# Notebook: a nanobody against a PTS subunit IIA

## The starting design and how it sat

The target was a PTS sugar transporter subunit IIA from Anaerolineae, possibly one domain of it. Proteins of this family relay phosphate during bacterial sugar uptake. The binder was a 112-residue nanobody, numbered sequentially along the chain shown rather than by an antibody scheme. Structures and outcomes alike were computed: every change in binding below is a prediction, and none was measured.

Target sequence: MEEDFDLLLSKVVLPEAVDFNLNGLSKKDETIEHLAKLLEKAGALSSATDFIYAVEEREKQGPTYMNVQVAFPHARSASVLKAAVAFGRSERGIQYDNDFGGGLAKLIFLIAIPEEMPADAYINVLKHLARLLMQGSFREAALHALDYESLIEAIKRGEELIQD

Starting binder: EVQLVESGGGLVQAGGSLRLSCVASGIISEDDILAWYRQPPGNERDWVATIFAGITSYADSVKGRFTVSRDNAKNTLYLQMNSLEPEDTATYYCWDLFREIWGQGTLVTVSS

Backbone model:
């Protein structure tokens, strides 16, 4: 099996879609809507509405919350023009509750994948992100990043550890 | 296509123990997010436990009684259930988050 899409997270987190202070937001659905609109404004989505729908349909299949205060809502959709990730941080936490359990998410990665990406490649992107999120050093760096460049440096550092 | 197959269910008396297995037809690894759910008769499917790279979490109703684990060499997810109560009676399902697939389920009946 060969990988046709080898996406580095550091290359798809868009500077226009990074929000280090999710002011006034406290709930899952409004946070996904906010981050999706940032991706649309950044040129990654043809329709935020269509992408939000795809994410909501994915959320019905099971949780995208990890019990380390991280959430990674995601979808593969025809509305995605290029692979892209939006990042959000909340010091208070976003209530990421559902019937599957949950808790407060302080780091939120909204992942947009073009529909033409093969399913195996899509799953590999999600597994790559999961490996990064398992690093306590990465989560701490992301919680305290001061700007986009600091966040990207943390991602690159974490990606180097995965390659081993 | 990847399939998940649960086994190990059966009839057990309250206070007893069972170990459920979920065998995947494909390779699973530490970076897969795997979970157990259960569906009591006439009710919705409820979350029981999740495992991801050795990090485990549990529903409040099963904490201290159930343990989720995995054996990657066998492509198998386990649920060790101790101190069973009649309220634990349900069909138990395993679930793979990234592949979005469910197993067919295994029935556990706990009698008083």
């Amino acid at each position: 099996m060969e990988e046709d899409f080898d996406l580095l997270l550091s290359k798809v987190v868009l500077p226009e879609a990074v929000d280090f202070n999710l002011n006034g937001l406290s709930k899952k659905d409004e946070t996904i809507e906010h981050l999706a609109k940032l991706l649309e404004k950044a040129g990654a989505l043809s329709s935020a509405t269509d992408f939000i729908y795809a994410v909501e349909e994915r959320e019905k299949q099971g949780p995208t919350y990890m019990n380390v205060q991280v959430a990674f809502p995601h979808a593969r959709s025809a509305s995605v023009l290029k692979a892209a990730v939006a990042f959000g941080r909340s010091e208070r936490g976003i209530q990421y509750d559902n019937d599957f359990g949950g808790g407060l998410a302080k780091l939120i990665f909204l992942i947009a994948i073009p529909e033409e990406m093969p399913a195996d490649a899509y799953i590999n992107v999600l597994k790559h992100l999961a490996r990064l999120l398992m690093q306590g050093s990465f989560r701490e760096a992301a919680l305290h990043a001061l700007d986009y460049e600091s966040l990207i440096e943390a991602i690159k550092r974490g990606e180097e550890l995965i390659q081993d | 296509e990847v399939q998940l197959v649960e086994s190990g269910g059966g009839l057990v008396q309250a206070g007893g123990s069972l170990r459920l297995s979920c065998v995947a037809s494909g390779i699973i690894s530490e970076d897969d997010i795997l979970a157990w759910y259960r569906q009591p008769p006439g009710n919705e499917r409820d979350w029981v436990a999740t495992i991801f790279a050795g990090i485990t979490s549990y529903a409040d109703s099963v904490k201290g009684r159930f343990t989720v684990s995995r054996d990657n060499a066998k492509n198998t997810l386990y649920l060790q259930m101790n101190s069973l109560e009649p309220e634990d009676t349900a069909t138990y399902y395993c679930w793979d988050l990234f592949r979005e697939i469910w197993g067919q389920g295994t029935l556990v009946t706990v009698s008083s």

In the model, the binder's CDR1 placed Asp31 and Asp32 in salt bridges with the target's Arg131 and Lys127, and Ile33 against its Phe72. In CDR2, Phe52 met target residues Met66, Ala130 and Met134, while Ala53 and Ile55 touched Met134. In CDR3, Trp95 lay on Gln61 and Gly62, Leu97 on Pro63, and Phe98 across Phe72, Leu126, Lys127 and Ala130. Glu100 formed a salt bridge with Arg58. Each variant was built on the current lead, and its swaps were kept only if predicted binding improved.

## CDR1 acids and the rim of CDR3

The first variant paired Asp31Glu with Trp95Gln. With both in place, predicted binding to the target was about the same as for the starting design, which stayed the current lead. Glu31 kept the contacts with the target's Lys127 and Arg131, including the salt bridge, presumably because it carries the same charge. Gln95 only grazed Gln61, where Trp95 had also covered Gly62.

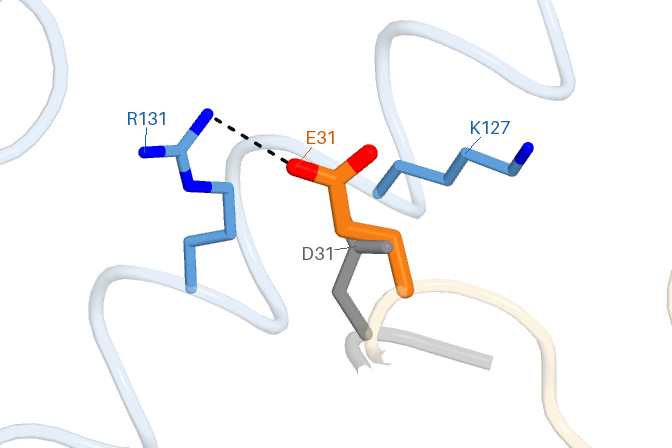
Asp31Glu beside target residues Lys127 and Arg131, with the old side chain gray, the new one orange and the target's residues blue. The close-ups each come from a single predicted structure, whose polar contacts are dashed; the description keeps to bonds found in a majority of the models.

Next came Asp31Glu with Leu97Thr. What the pair produced, by prediction, was essentially unaltered binding, so neither swap was kept. Glu31 again held its salt bridge with the target's Arg131. Thr97 kept the backbone hydrogen bond to Arg58 but traded Pro63 for Phe72. Elsewhere, Ile33 gained Met66 as Ile55 lost Met134, an exchange that may have evened out.

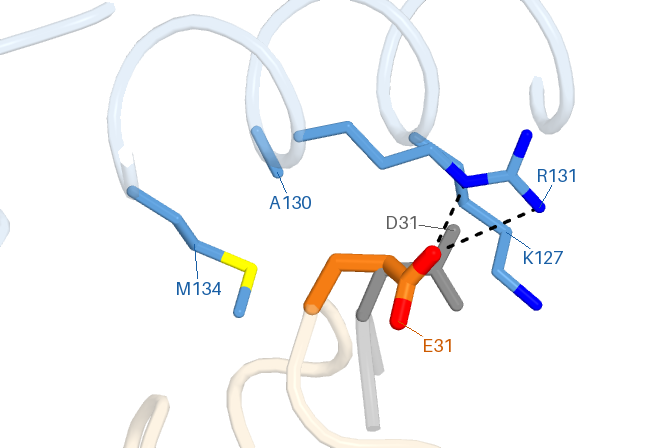
Asp31Glu beside target residues Lys127, Ala130, Arg131 and Met134.

## CDR1 and CDR3 beside Met66, Phe72 and Lys127

The next variant joined Ile33Phe to Leu97Met. On this prediction, the pair would make binding stronger, and both swaps entered the current lead. Phe33 moved from the target's Phe72 to Met66. Met97 gave up Pro63 and the backbone bond to Arg58, but reached Thr64 and Phe72. The larger, greasy side chains probably suited this nonpolar surface, though the two effects could not be separated.

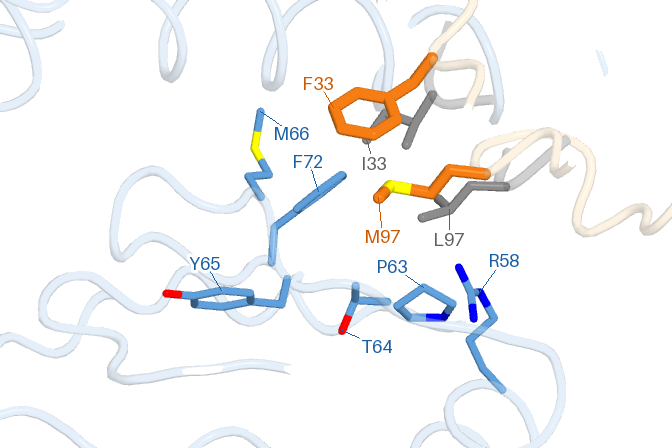
Ile33Phe and Leu97Met near target residues Arg58, Pro63, Thr64, Tyr65, Met66 and Phe72.

Ser29Gly was then combined with Asp32Leu. All told, this variant was predicted to bind the target more weakly, and the current lead stood. Position 29 had no steady target contact before or after. Asp32 had held a salt bridge with the target's Lys127; Leu32 held nothing, most likely because it has no charge to offer a lysine.

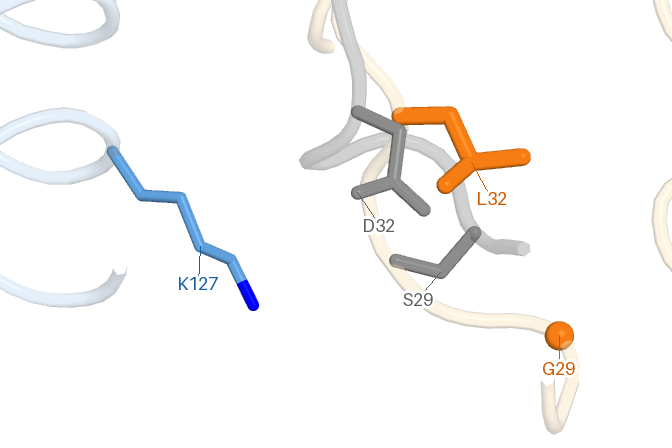
Ser29Gly and Asp32Leu near the target's Lys127.

Phe33Lys went in together with Met97Leu. With these swaps, affinity for the target was predicted to fall, and neither was retained. Lys33 merely brushed Met66, where Phe33 had been in firm contact; a charged side chain is probably a poor partner for methionine. Leu97 kept Phe72 but lost Thr64, so it may have shared in the loss.

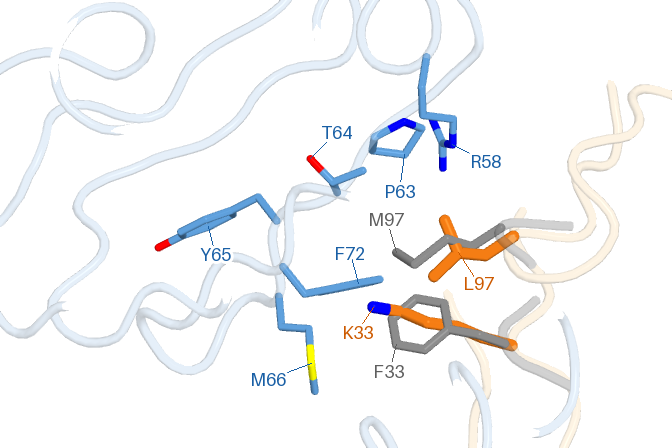
Phe33Lys and Met97Leu near target residues Arg58, Pro63, Thr64, Tyr65, Met66 and Phe72.

## CDR2 beside Arg131 and Met134

In CDR2, Phe52Leu was paired with Ala53Asp. With both in place, predicted binding was stronger than for the running best, and both were carried forward. Leu52 kept the same neighbors on the target: Ala130, Arg131 and Met134. Asp53 turned a glancing touch on Arg131 into a salt bridge, a likely source of the gain, given the opposite charges. The binder's Asp31 shifted its own salt bridge from Arg131 to Lys127.

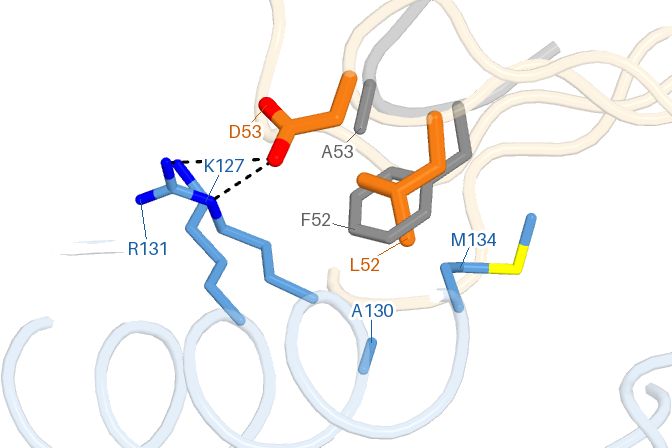
Phe52Leu and Ala53Asp near target residues Lys127, Ala130, Arg131 and Met134.

Ile55Trp was tried with Trp95Arg. What they produced was much weaker predicted binding, and the current lead was unchanged. Trp55 still rested on the target's Met134. Arg95, however, replaced contacts with Gln61, Gly62 and Pro63 by a position close to Arg58, where like charges would be expected to repel. Met97 also lost Thr64 and Phe72.

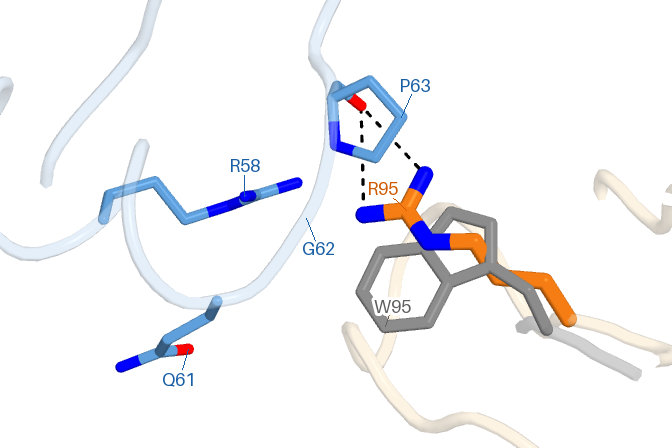
Trp95Arg near target residues Arg58, Gln61, Gly62 and Pro63.

## CDR3 between Arg58 and Lys127

Ser29Glu was joined to Glu100Ala. On this prediction, binding would be stronger, and both swaps were adopted. Glu29 formed a new salt bridge with the target's Lys127, a plausible contribution from opposite charges. Ala100 gave up the salt bridge with Arg58 but still lay against that residue and gained Gln61. The contacts do not show which swap mattered more.

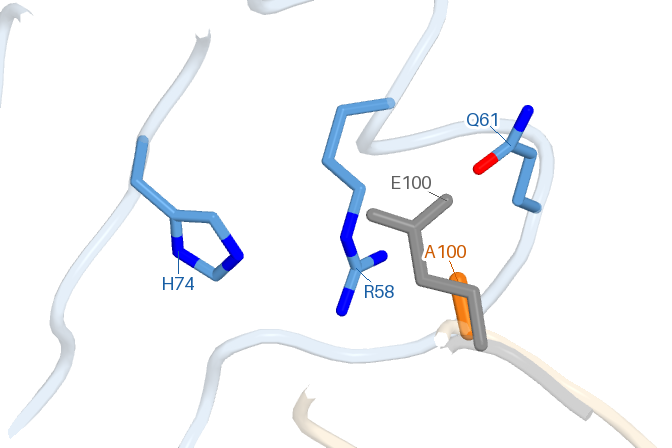
Glu100Ala near target residues Arg58, Gln61 and His74.

Leu52Gln then accompanied Phe98Leu. All told, the variant was predicted to bind the target no differently, so it was set aside. Gln52 kept Ala130 and picked up Arg131 in place of Met134. Leu98 kept Phe72, Leu126 and Lys127 but lost Ile123 and Ala130. It was smaller but still nonpolar, which may be why the change was tolerated.

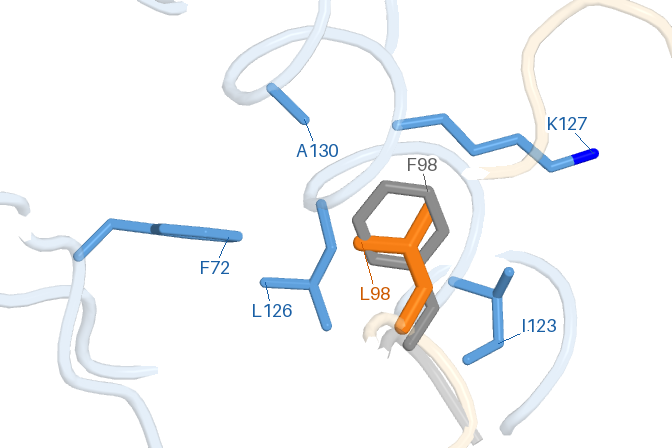
Phe98Leu near target residues Phe72, Ile123, Leu126, Lys127 and Ala130.

Phe98Leu returned, this time with Trp95Gln. Affinity for the target was predicted to hold, and the current lead remained. Leu98 showed the same reduced set of contacts. Gln95 kept only Pro63, losing Arg58, Gln61 and Gly62. The contacts alone do not explain why so much lost surface cost so little; Phe33 did gain Ala130.

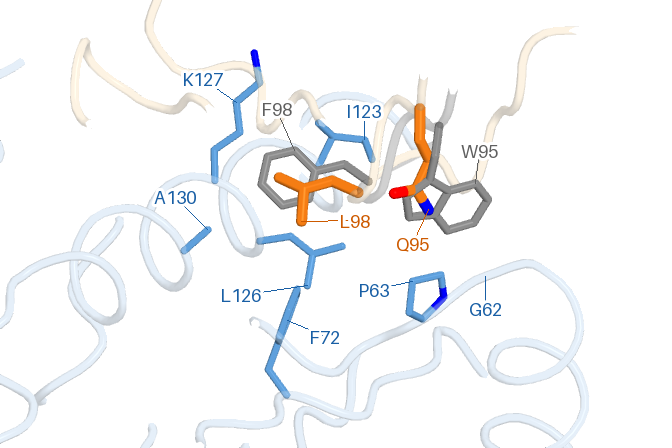
Trp95Gln and Phe98Leu near target residues Gly62, Pro63, Phe72, Ile123, Leu126, Lys127 and Ala130.

Ser57Thr was combined with Phe98Tyr. With both in place, predicted binding was stronger than for the running best, and both joined the current lead. Tyr98 kept Ile123, Leu126, Lys127 and Ala130 on the target but lost Phe72. Thr57 reached Val68 and Met134 only lightly, where Ser57 had made no steady contact. These contacts do not account for the gain.

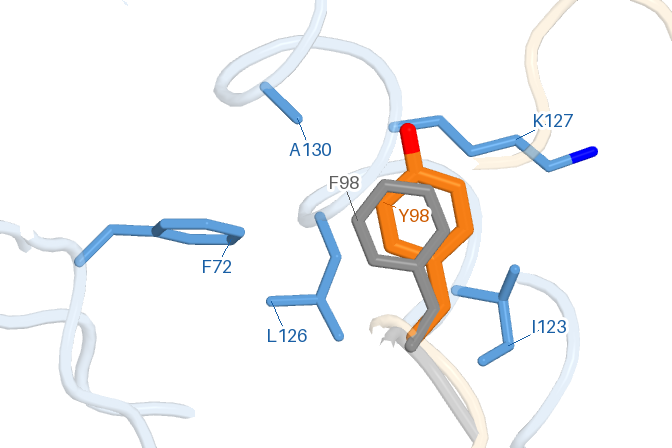
Phe98Tyr near target residues Phe72, Ile123, Leu126, Lys127 and Ala130.

## The acids facing Lys127 and Arg131, and their neighbors

Asp32Ile was made with Asp53Asn. What this pair produced was far weaker predicted binding, and neither swap was kept. Ile32 lost the salt bridge with the target's Lys127, and Asn53 lost the one with Arg131, retaining only a faint touch. Removing two negative charges opposite two basic residues is the likely reason, although Asp31 turned back to Arg131.

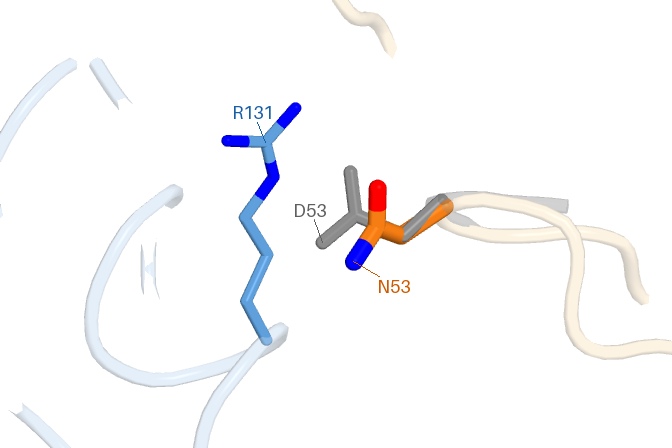
Asp53Asn near the target's Arg131.

Trp95Gln was next paired with Tyr98Ile. On this prediction, the pair would make binding no different, and the current lead stayed. Gln95 again kept only Pro63. Ile98 held Ile123 and Leu126 and regained Phe72, but lost Lys127 and Ala130. Its nonpolar side chain probably still suited much of this surface, even as Glu29 let go of Lys127.

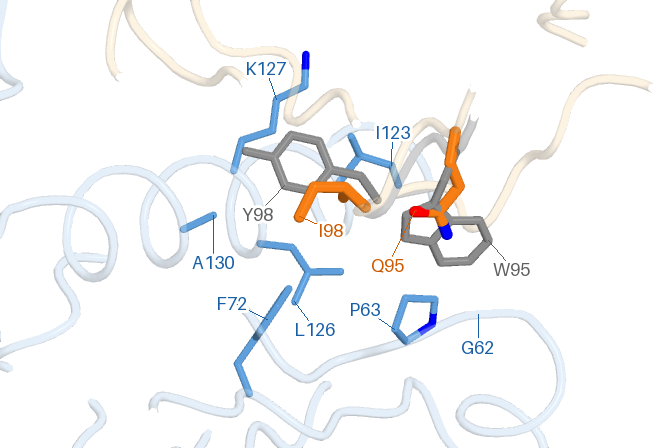
Trp95Gln and Tyr98Ile near target residues Gly62, Pro63, Phe72, Ile123, Leu126, Lys127 and Ala130.

Phe33Met was tested with Tyr98Arg. All told, the variant was predicted to bind the target far more weakly, and it was dropped. Met33 still met the target's Met66. Arg98 lost Leu126 and Ala130 and sat close to Lys127, so like-charge repulsion is a reasonable suspect. Met97 also lost its backbone hydrogen bond to Arg58.

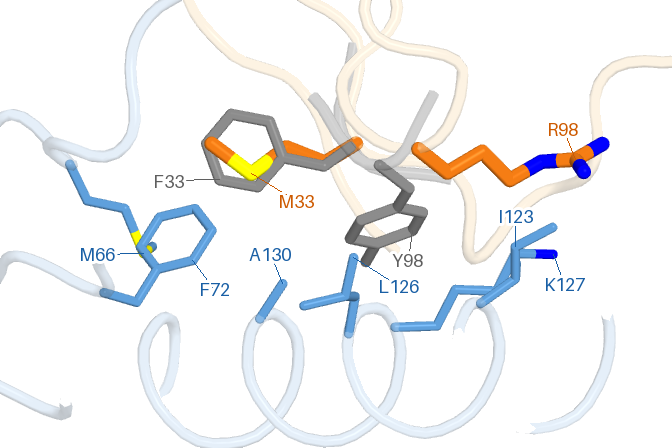
Phe33Met and Tyr98Arg near target residues Met66, Phe72, Ile123, Leu126, Lys127 and Ala130.

Asp31Pro was combined with Thr57Val. Affinity for the target was predicted to fall sharply, and the current lead was kept. Pro31 had no steady target contact, whereas Asp31 had touched Lys127 and Arg131 and formed a salt bridge with Lys127; the missing charge probably hurt. Val57 still brushed Met134 but no longer Val68.

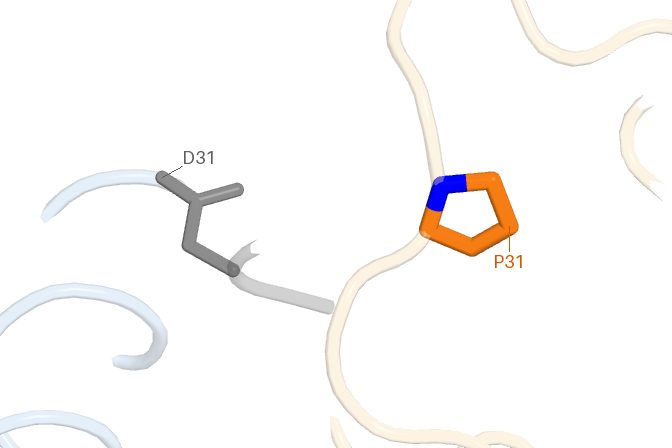
Asp31Pro with the old binder laid onto the new pose, where no target residue is close enough to be drawn.

## CDR2 and CDR3 at the edges of the site

Leu52Val was paired with Ala100Glu. With both in place, predicted binding was far weaker than for the running best, so neither advanced. Glu100 recovered a salt bridge with the target's Arg58, yet Trp95 lost Arg58 and Gln61. Val52 kept only Met134, losing Ala130 and Arg131, perhaps because it is smaller than leucine. The two swaps' shares remain unknown.

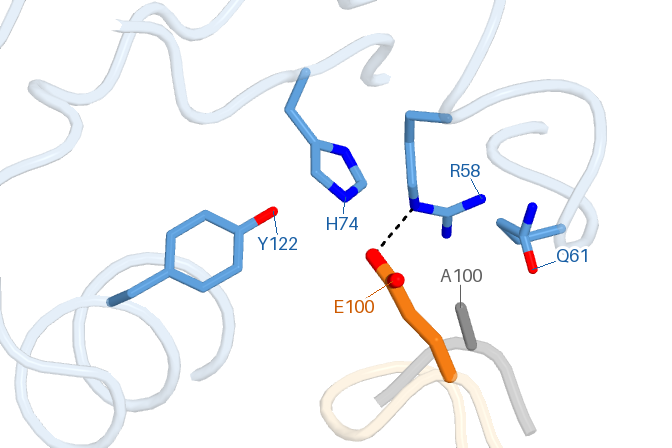
Ala100Glu near target residues Arg58, Gln61, His74 and Tyr122.

Phe33Leu was made with Thr57Lys. What they produced was essentially unaltered predicted binding, and the current lead stood. Leu33 kept Met66, as another nonpolar side chain might. Lys57 settled more firmly on Val68 and Met134, but came near the target's Arg139, a like charge that may have offset the extra contact.

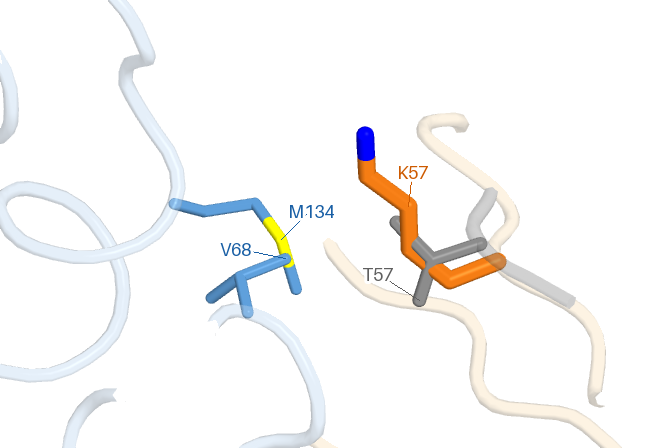
Thr57Lys near target residues Val68 and Met134.

Asp32Gln was tried alongside Trp95Gln. On this prediction, binding would be weaker, and neither swap was kept. Gln95 again kept only Pro63. Gln32 lost the salt bridge with the target's Lys127, as expected of an uncharged side chain, and Glu29 lost its own. Trp95Gln had featured in level results before, which points toward position 32 without proving it.

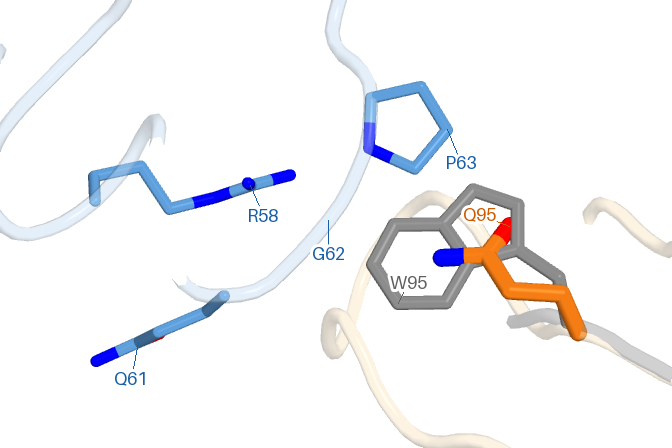
Trp95Gln near target residues Arg58, Gln61, Gly62 and Pro63.

## The whole interface

The overall best was the lead completed by Ser57Thr and Phe98Tyr. It also carried Ser29Glu, Ile33Phe, Phe52Leu, Ala53Asp, Leu97Met and Glu100Ala, and was predicted to bind far more strongly than the starting design.

Final binder: EVQLVESGGGLVQAGGSLRLSCVASGIIEEDDFLAWYRQPPGNERDWVATILDGITTYADSVKGRFTVSRDNAKNTLYLQMNSLEPEDTATYYCWDMYRAIWGQGTLVTVSS

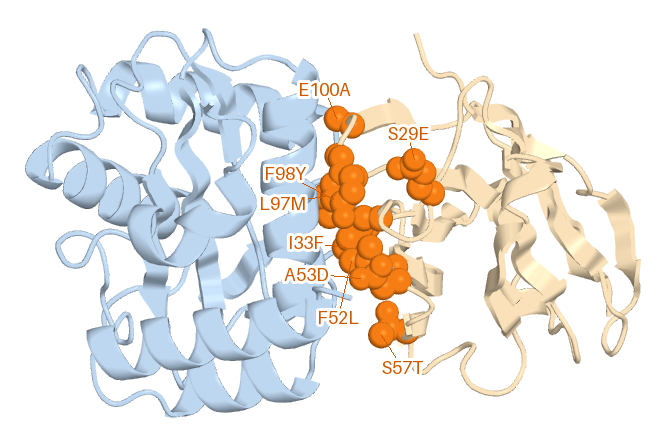
The whole final complex, with the target pale blue, the binder pale orange and the side chains that differ from the start shown as orange spheres.

## What this target wants from a binder

The predictions favor acidic side chains facing the target's Lys127 and Arg131. Aspartate at binder position 32 was the steadiest case: leucine, isoleucine and glutamine all came with weaker predicted binding, though always beside another swap. Position 31 accepted glutamate, but proline accompanied a large loss. Aspartate at 53 and glutamate at 29 arrived in improved pairs.

Beside Met66 and Phe72, nonpolar side chains are favored at positions 33 and 97. Phenylalanine and methionine came in together, and leucine at 33 was tolerated. At 52, leucine served well and glutamine was tolerated, while valine appeared in a poor pair. At 98, phenylalanine, leucine, isoleucine and tyrosine were all workable, with tyrosine in the best design. Tryptophan at 95 covered more surface, but glutamine often sufficed. Alanine at 100 is favored over glutamate, with doubt, since both comparisons involved a second swap.

What to avoid, on these predictions, is positive charge near Arg58 or Lys127, as with arginine at 95 or 98, and the loss of acids that face the basic helix.